Antibody Fv variants against the protein O46895

The target, UniProt O46895: MGSNKIKNLVQYEIQDFVSLNKMDTKSHDSLNLNVSKKSRYLLHRVLTNQLINNRSGNACTKTRSEVEGGGKKPWKQKGTGNARAGSSNSPLWKGGGVTFGPKPRTFSNKTNKKERLLALTTALYLKSNNTKVINLDNLDFTNLKTRDLVIKCSNLIENYKKDQKILFVAEPTASGLWRYVKNISNVDLIYTTGLDLKKILQAHHIIFTCKALNDVKEVFNEQ

The starting Fv, with each chain numbered sequentially: VH: EVQLVESGGGLVKPGGSLRLSCAASGFTFDDYYMHWVRQAPGKGLEWVGEIWPSSGWTDYNEKFKSRFTISLDNSKNTLYLQMGSLRAEDTAVYYCARESFTLEMIGPGFYFDSWGQGTTVTVSS VL: DIVMTQSPDSLAVSLGERATISCKASQSVDYSGSSYMNWYQQKPGQPPKLLIYDASNRATGIPARFSGSGSGTDFTLTISSLEPEDFATYYCQQYSMWPTTFGQGTKLEIK

Computed backbone of the complex, before any changes:
């Protein structure tokens, strides 16, 4: 499995979010992203596991509906491992009561973390053409309005359409940004401490802050 | 309507080069893996390689990796196959194909849901 | 690479009769209860056309007389009552491991 991944350098031009007028700045930053040669398979598996875990066990019917959400032939509900996802995560231990939980659970958890990280980097690479990096250092949150944020997003993203989803990825200390993002229906925010594959895949545009990009470099480059 | 139109096939001598084109229309080119698949006369299908147009990611059947290069022009919604050091066994119909996978609708059913009519490459002295 | 082997190489069957085509993979193409293999139909001078995806699911517009079954390494395409338009070459494809590979094909002919 690990032999089927390749590191790819992705470069980003850093843009000043406050002033999007073209200043003569040549700042760039980059990520090394591991990409799975089995990307579709990996992305499907990790996403399915995320959806099941978010439902807390009793949502297998809804998981089946989500798998068919597109209504397209390629999204095979029976073939997604609905039985496996439901049954592999669903054995009810109340009947056994015993908590001789196997040490393999710890090993499986480490495998899932490694696999989840590969899925995240794979997804980001596949979306690299729609990913931007911004500098927020000069943004004044005290008088910022939701309308101002929408205008700045529309100027940042070439050919922006309001029905497109935008995902900000920010450092945990950027708490001021959430106050404004929460009020915009097509904009979402995740922090570098809680990267979310579903939100990354659903996003039409991904916007990293410079600090968030630096945060993830250590994690992604150590893969 | 999804349409894939290959061109650029023809007669070429062994050791020569040829570039095939595939013009795509009727769908969002950036959203789909695109593939080259070939079929030698009277033979079965053989996967050549793939590209993800948004990032330029490519992968190849190892058999062709040293001699063939897949590229694209997003502004023209056009896929290319650059073939070099051609051999007689490269004589085939070359198809471009669209894969069913998209990032918005991730699922297992990964198959080639649209094919062009193919372009014929003949390698002979 | 996973080798996909079809049998028979050719099959002669009368109209209205049942045809059965086998495909065997050199290693399992299953993961998490799904079989990562497809069936295509190809007529002379035409590109392949998807019939069955993930071993058993009919593609849109494919008649009910086509069905797929099997798991692991052994798969079967069945045409329950042959029509004149069904005489073609049929290919299985695995996509469990890259490179994706196809069987050598089974030619279905009028008996």
């Amino acid at each position: 499995m690990g032999s089927n991944k390749i590191k790819n350098l992705v470069q980003y031009e850093i843009q000043d979010f406050v002033s999007l007028n073209k200043m003569d700045t040549k700042s760039h930053d980059s990520l090394n992203l591991n990409v799975s040669k089995k990307s579709r398979y990996l992305l499907h598996r990790v996403l399915t596991n995320q959806l099941i875990n978010n439902r807390s066990g009793n949502a297998c019917t809804k998981t089946r509906s989500e798998v068919e959400g597109g209504g397209k032939k390629p999204w095979k509900q029976k073939g997604t491992g609905n039985a496996r996802a439901g049954s592999s995560n669903s054995p009810l231990w109340k009947g056994g009561g015993v908590t001789f939980g196997p040490k393999p659970r710890t090993f499986s958890n480490k495998t899932n973390k490694k696999e989840r990280l590969l899925a995240l980097t794979t997804a980001l690479y596949l979306k690299s053409n729609n990913t931007k990096v911004i500098n927020l250092d000069n943004l004044d949150f005290t008088n910022l309005k939701t309308r101002d944020l929408v205008i700045k997003c529309s100027n940042l993203i070439e050919n922006y359409k309001k029905d497109q989803k935008i995902l900000f990825v920010a450092e945990p200390t950027a708490s001021g940004l959430w106050r404004y993002v929460k009020n915009i229906s097509n904009v979402d925010l995740i922090y570098t401490t809680g990267l979310d594959l579903k939100k990354i895949l659903q996003a039409h545009h991904i916007i990293f802050t410079c600090k968030a990009l630096n945060d993830v470099k250590e994690v992604f480059n150590e893969q | 309507e999804v349409q894939l139109v290959e061109s650029g096939g023809g007669l070429v001598k062994p050791g020569g080069s040829l570039r095939l084109s595939c013009a795509a229309s009727g769908f969002t080119f950036d959203d789909y893996y695109m593939h080259w698949v070939r079929q030698a006369p009277g033979k079965g299908l053989e996967w050549v390689g793939e590209i993800w147009p948004s990032s330029g990611w490519t992968d190849y059947n190892e058999k062709f990796k040293s001699r063939f290069t897949i590229s694209l022009d997003n502004s023209k919604n056009t896929l290319y196959l650059q073939m070099g050091s051609l051999r007689a066994e490269d004589t085939a119909v070359y198809y471009c194909a669209r894969e069913s996978f998209t990032l918005e609708m991730i699922g297992p059913g990964f198959y080639f849901d649209s094919w062009g009519q193919g372009t014929t490459v003949t390698v002979s002295s | 690479d996973i080798v996909m082997t079809q049998s028979p190489d050719s099959l002669a069957v009368s109209l209205g009769e049942r045809a059965t085509i086998s495909c065997k993979a050199s290693q399992s193409v299953d993961y998490s209860g799904s079989s990562y293999m497809n069936w295509y139909q190809q007529k002379p001078g035409q590109p392949p056309k998807l019939l069955i995806y993930d071993a058993s699911n009919r593609a849109t517009g494919i008649p009910a007389r086509f069905s797929g079954s099997g798991s692991g390494t052994d798969f079967t395409l069945t045409i329950s009552s042959l029509e004149p338009e069904d005489f073609a070459t049929y290919y299985c494809q695995q996509y469990s491991m890259w490179p994706t590979t196809f069987g050598q094909g089974t030619k279905l002919e009028i008996k």

Every structure and every effect on binding described here was predicted by computation rather than measured.

The first trial changed heavy Ser54 to Asn, heavy Phe110 to His and light Ser96 to Gln, and the prediction was a probable loss. Neither this variant nor the starting Fv could be placed reliably on the target, so no contacts explained the difference. The start remained the parent sequence, the best design so far and the base for further mutations.

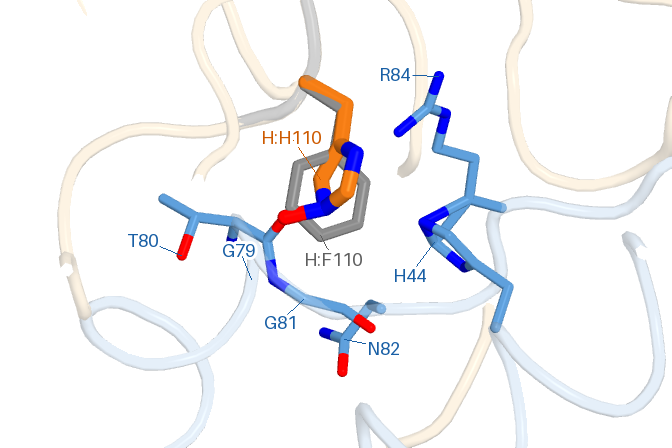
Heavy Phe110 to His near target His44, Asn82 and Arg84, with the old binder overlaid on the new pose (old side chain gray, new orange, target blue). In every panel, a dashed line is a polar contact in that particular model; the text goes by what most predictions agree on, which may be fewer bonds.

In trial 2, heavy Ser54 to His and heavy Gly107 to Val left predicted binding about level. There was still no dependable pose to interpret, and neither mutation was kept.

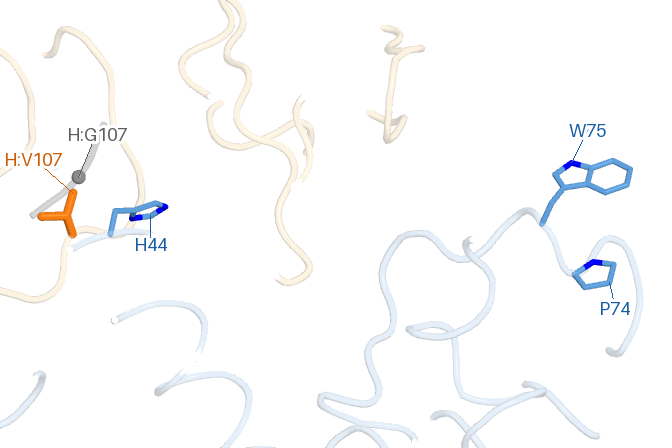
Heavy Gly107 to Val, with target His44, Pro74 and Trp75.

Trial 3 combined heavy Phe110 to Tyr, light Tyr95 to Ser and light Thr100 to Arg, for a large predicted gain. The Fv now settled into a defined pose. Heavy Tyr110, in CDR-H3, lay against target Arg40 and Tyr41 and hydrogen-bonded to the Arg40 backbone, a role suited to a ring carrying a hydroxyl. In CDR-L3, light Ser95 bonded to target Tyr41 through its backbone, while light Arg100 sat near target Arg40, a pairing of like charges that did not explain a gain. No mutation could be credited alone, and all three entered the parent sequence.

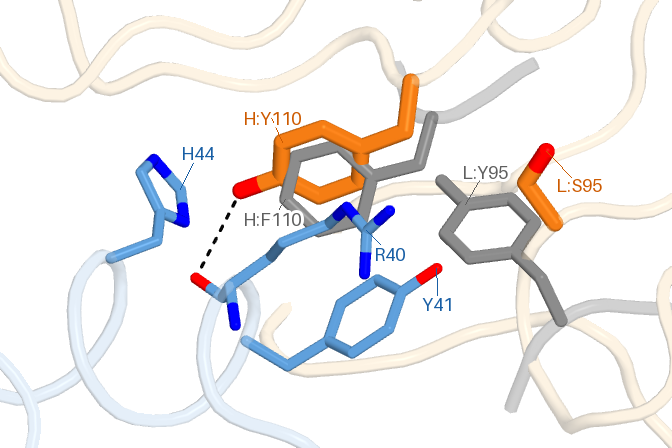
Heavy Phe110 to Tyr and light Tyr95 to Ser, with target Arg40, Tyr41 and His44.

Trial 4 changed heavy Glu50 to Gln and light Ser95 back to Tyr. A large predicted loss followed, and the pose became uncertain again. Heavy Glu50, in CDR-H2, had formed a salt bridge with target Arg40, which neutral glutamine cannot do. The missing charge, the bulky ring at light 95 or both may have been responsible.

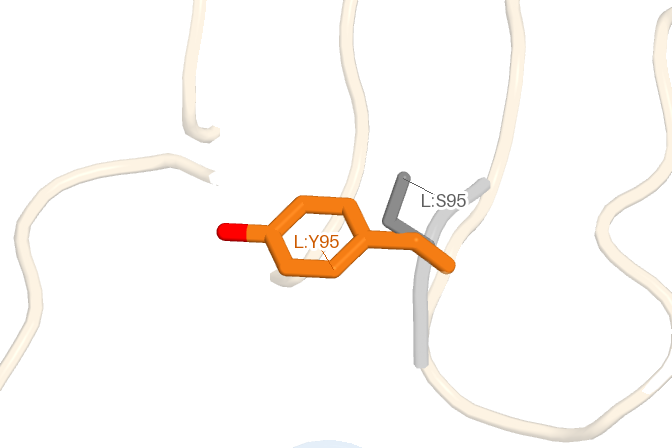
Light Ser95 to Tyr, with the old binder overlaid on the new pose and no target residues drawn.

Heavy Glu104 to His and heavy Met105 to Asp, in trial 5, produced a predicted gain. The pose shifted, and CDR-H3 position 104 went from hydrogen bonding with target His204 to packing against it. Heavy 105 had no lasting target contact as either residue. Contact between the histidine rings was a plausible reason, though the added aspartate could have acted indirectly. Both mutations were carried forward.

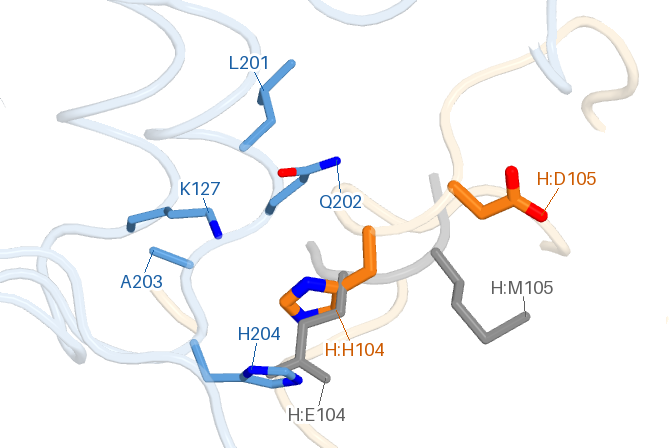
Heavy Glu104 to His and Met105 to Asp, with target Lys127 and Leu201 through His204.

Trial 6 paired heavy Trp52 to Phe with light Ser95 to Ile and made no appreciable predicted difference. In CDR-H2, heavy Phe52 still rested on target Leu126 but lacked tryptophan's hydrogen bond to that residue's backbone. Light Ile95 kept the backbone bond to target Tyr41, which therefore did not require serine. New hydrogen bonds elsewhere, including heavy Tyr33 to target Arg40, may have offset the missing bond and the lost packing of light Trp98 on Arg40. The parent sequence stayed as it was.

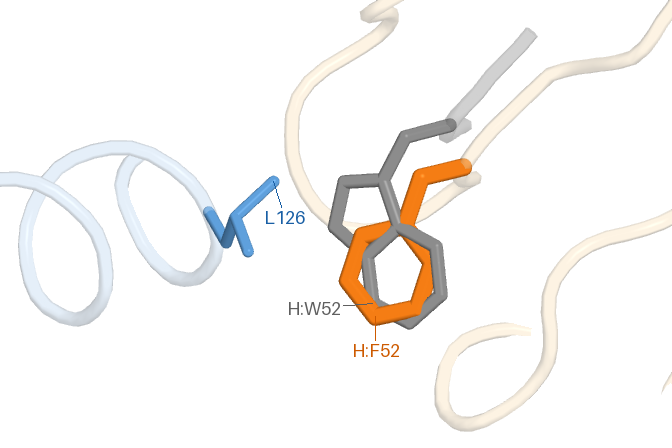
Heavy Trp52 to Phe beside target Leu126.

For trial 7, heavy Trp57 to Asp and heavy His104 to Glu gave a large predicted loss. Heavy Trp57, in CDR-H2, had covered target Ile6, Val35, Lys37 and Tyr125, whereas the small, charged aspartate reached only Tyr125. The Fv moved, and heavy Glu104 left target His204 for Arg64 and a salt bridge with Lys72, close to the like-charged Glu68. Heavy Ile106 also came away from target Leu47. The new polar contacts apparently could not replace the nonpolar packing.

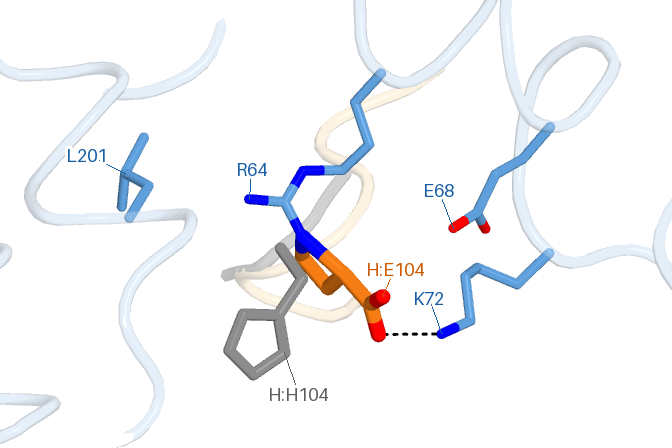
Heavy His104 to Glu near target Arg64, Glu68, Lys72 and Leu201, with the old binder overlaid on the new pose.

Trial 8 put heavy His104 to Glu together with light Ser32 to His, and the predicted loss was again large. Heavy Glu104 stayed against target His204 and added a salt bridge to Lys127. Light His32, in CDR-L1, reached target Arg45, where serine had made no persistent contact. These contacts looked reasonable and did not account for the result.

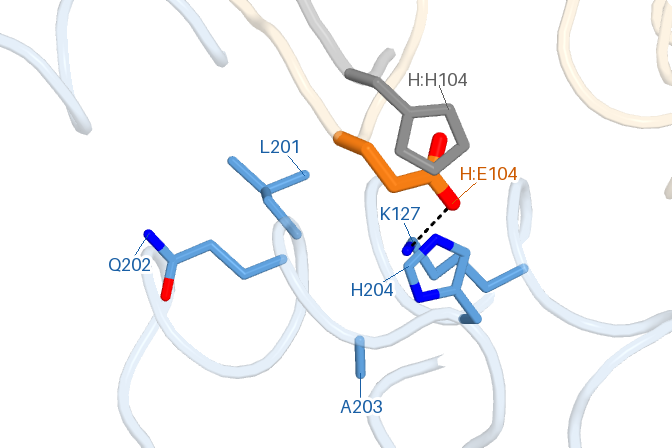
Heavy His104 to Glu, with target Lys127, Gln202 and His204.

In trial 9, heavy His104 to Glu and heavy Gly107 to Phe brought a large predicted loss. Heavy Gly107 had only grazed target His44, but the phenylalanine lay among target Pro74, Trp75, Lys78 and Ala83 in an altered pose. Heavy Glu104 met target Leu201 and Gln202 instead of His204. Packing of heavy Glu99 on target Arg40 and heavy Ile106 on target Leu43 disappeared, suggesting that CDR-H3 had gained its new contacts at the expense of better ones.

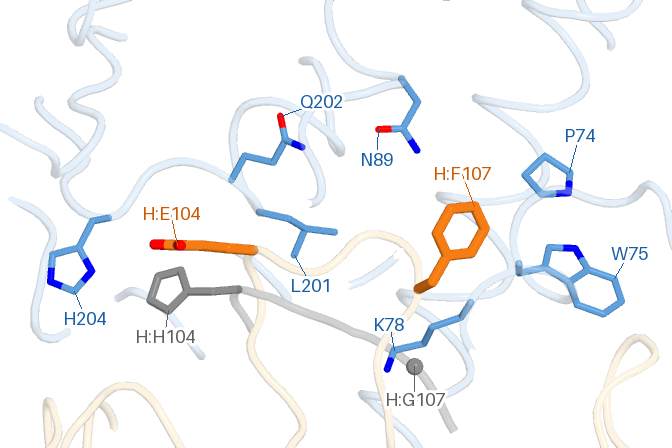
Heavy His104 to Glu and Gly107 to Phe, with target Pro74, Trp75, Lys78, Leu201 and Gln202.

Heavy Tyr33 to His and heavy His104 to Glu made up trial 10, a large predicted loss that left no reliable pose. Heavy Tyr33, in CDR-H1, had hydrogen-bonded to target Ser39 and leaned on Arg40, and the shorter histidine may not have managed both. However, every variant restoring heavy Glu104 had fared badly, always with a second mutation, so the blame could not be divided. The trial 5 design remained the parent sequence.

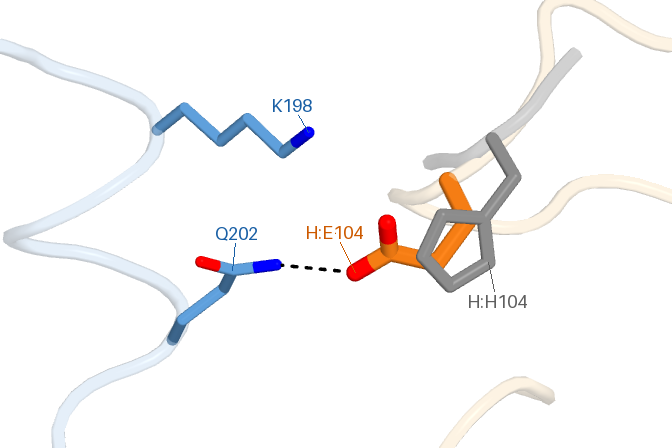
Heavy His104 to Glu near target Lys198 and Gln202, with the old binder overlaid on the new pose.

Trial 11 introduced heavy Trp52 to Tyr and light Met97 to Asp, yielding a predicted gain. Light Met97, in CDR-L3, had merely brushed target Lys38, while aspartate formed a salt bridge with it. Heavy Tyr52, like the earlier phenylalanine, stayed on target Leu126 without the backbone hydrogen bond. The new charge pair seemed the likelier explanation, although it was never tested alone. Both mutations joined the parent sequence.

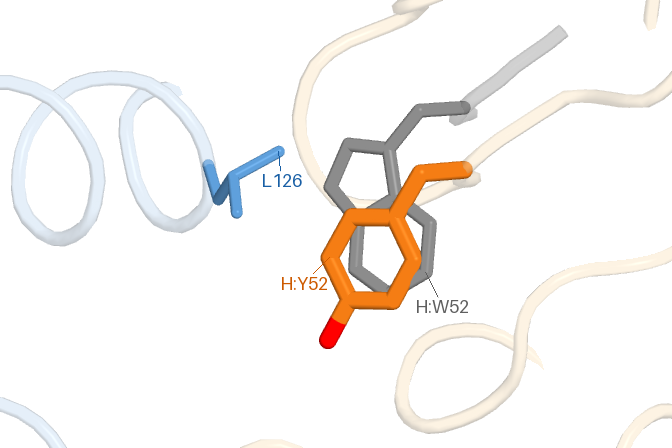
Heavy Trp52 to Tyr beside target Leu126.

With heavy Pro53 to Ser and heavy Ile106 to Phe, trial 12 showed a predicted loss. Heavy Ser53 preserved the backbone bond to target Asn129. Heavy Phe106 kept isoleucine's contacts with target Leu43, His44, Leu47 and Leu201 and added Trp75, and heavy His104 gained contacts too. However, heavy Asp30 and Ser54 lost hydrogen bonds to target Asn130 and Asn129, respectively, and heavy Trp57 left target Lys37. Removing the rigid proline or enlarging residue 106 may have unsettled that side of the interface. Both mutations were dropped.

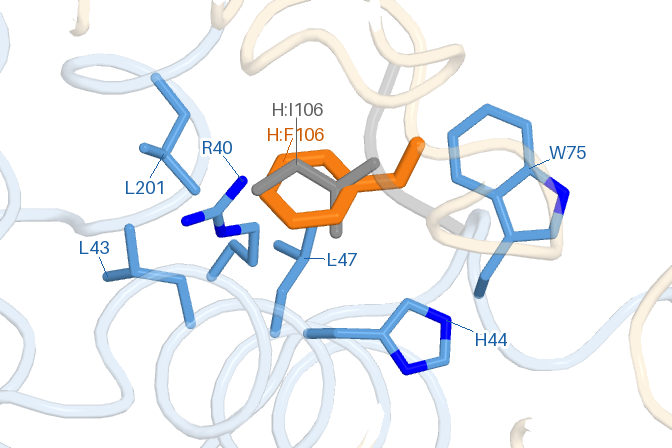
Heavy Ile106 to Phe among target Leu43, His44, Leu47, Trp75 and Leu201.

Trial 13 changed heavy Tyr33 to Asp and light Asp97 back to Met, at a large predicted loss. The variant had no trustworthy pose. It lacked both the ring that had lain on target Arg40 and the acid that had paired with target Lys38. Aspartate at heavy 33 might have been expected to suit the arginine, but any such attraction was apparently insufficient.

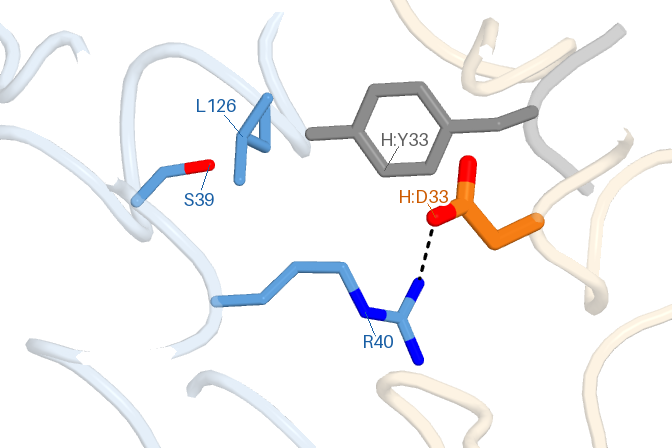
Heavy Tyr33 to Asp, with target Ser39, Arg40 and Leu126.

Trial 14 made three heavy chain mutations, His35 to Glu, Ser55 to Gln and His104 to Met, and the predicted loss was slight. Heavy 35 remained at the fringe of target Arg40, and heavy Gln55 added a hydrogen bond to target Tyr125. Heavy Met104 lay against target Gln202 and His204 but lacked the bonds that histidine now made to the Leu201 and Gln202 backbone. As the pose shifted, heavy Ser100 reached target Arg64, while heavy Asp30, Tyr33 and Tyr52 lost contacts. The exchanges seemed nearly to cancel, and the parent sequence was retained.

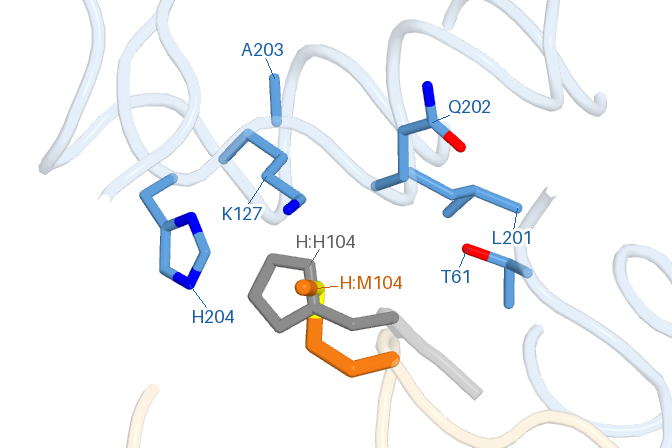
Heavy His104 to Met, with target Lys127, Leu201, Gln202 and His204.

In trial 15, heavy Tyr33 to Glu and light Ser96 to Leu led to a large predicted loss, with no credible pose. Glutamate removed the aromatic ring beside target Ser39 and Arg40. Light Ser96 had only skimmed target Lys38 and Tyr41, though the larger leucine could also have interfered there. Neither mutation was kept.

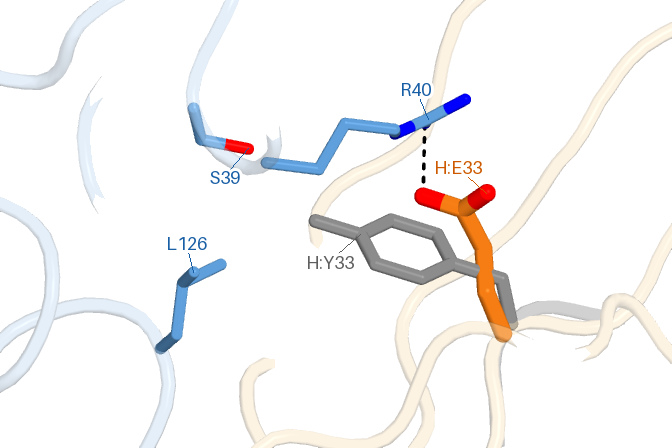
Heavy Tyr33 to Glu, with target Ser39, Arg40 and Leu126.

The best design overall came from trial 11. It carried heavy Trp52 to Tyr, Glu104 to His, Met105 to Asp and Phe110 to Tyr, with light Tyr95 to Ser, Met97 to Asp and Thr100 to Arg. Its predicted gain over the start was large, and its interface was modelled with moderate confidence.

Its sequence: VH: EVQLVESGGGLVKPGGSLRLSCAASGFTFDDYYMHWVRQAPGKGLEWVGEIYPSSGWTDYNEKFKSRFTISLDNSKNTLYLQMGSLRAEDTAVYYCARESFTLHDIGPGYYFDSWGQGTTVTVSS VL: DIVMTQSPDSLAVSLGERATISCKASQSVDYSGSSYMNWYQQKPGQPPKLLIYDASNRATGIPARFSGSGSGTDFTLTISSLEPEDFATYYCQQSSDWPRTFGQGTKLEIK

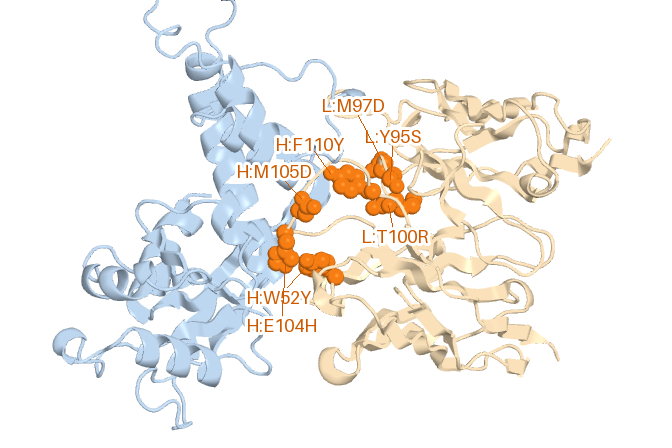
The final complex, with the target pale blue, the Fv pale orange and the side chains that differ from the start as orange spheres.

Overall, the predictions favored surrounding target Arg40 with acids (heavy Glu50 and Glu99) and aromatic rings (heavy Tyr33, Phe101 and Tyr110, and light Trp98). Nearby, light Tyr31 and Tyr36 lay against target Tyr41, and an acid at light 97 paired with target Lys38. Nonpolar packing came from heavy Trp57 around target Tyr125, an aromatic at heavy 52 on target Leu126, and heavy Leu103 and Ile106 around target Leu201. Histidine was preferred at heavy 104, beside target His204, while heavy Asp30, Pro53 and Ser54 supplied hydrogen bonds to the target's Asn129 and Asn130 stretch.

The predictions disfavored variants that replaced heavy Tyr33, Glu50 or Trp57, restored heavy Glu104 or light Tyr95, or put phenylalanine at heavy 106 or 107, although each was tested only alongside other mutations. Added contacts generally brought no predicted gain when established ones were lost in exchange.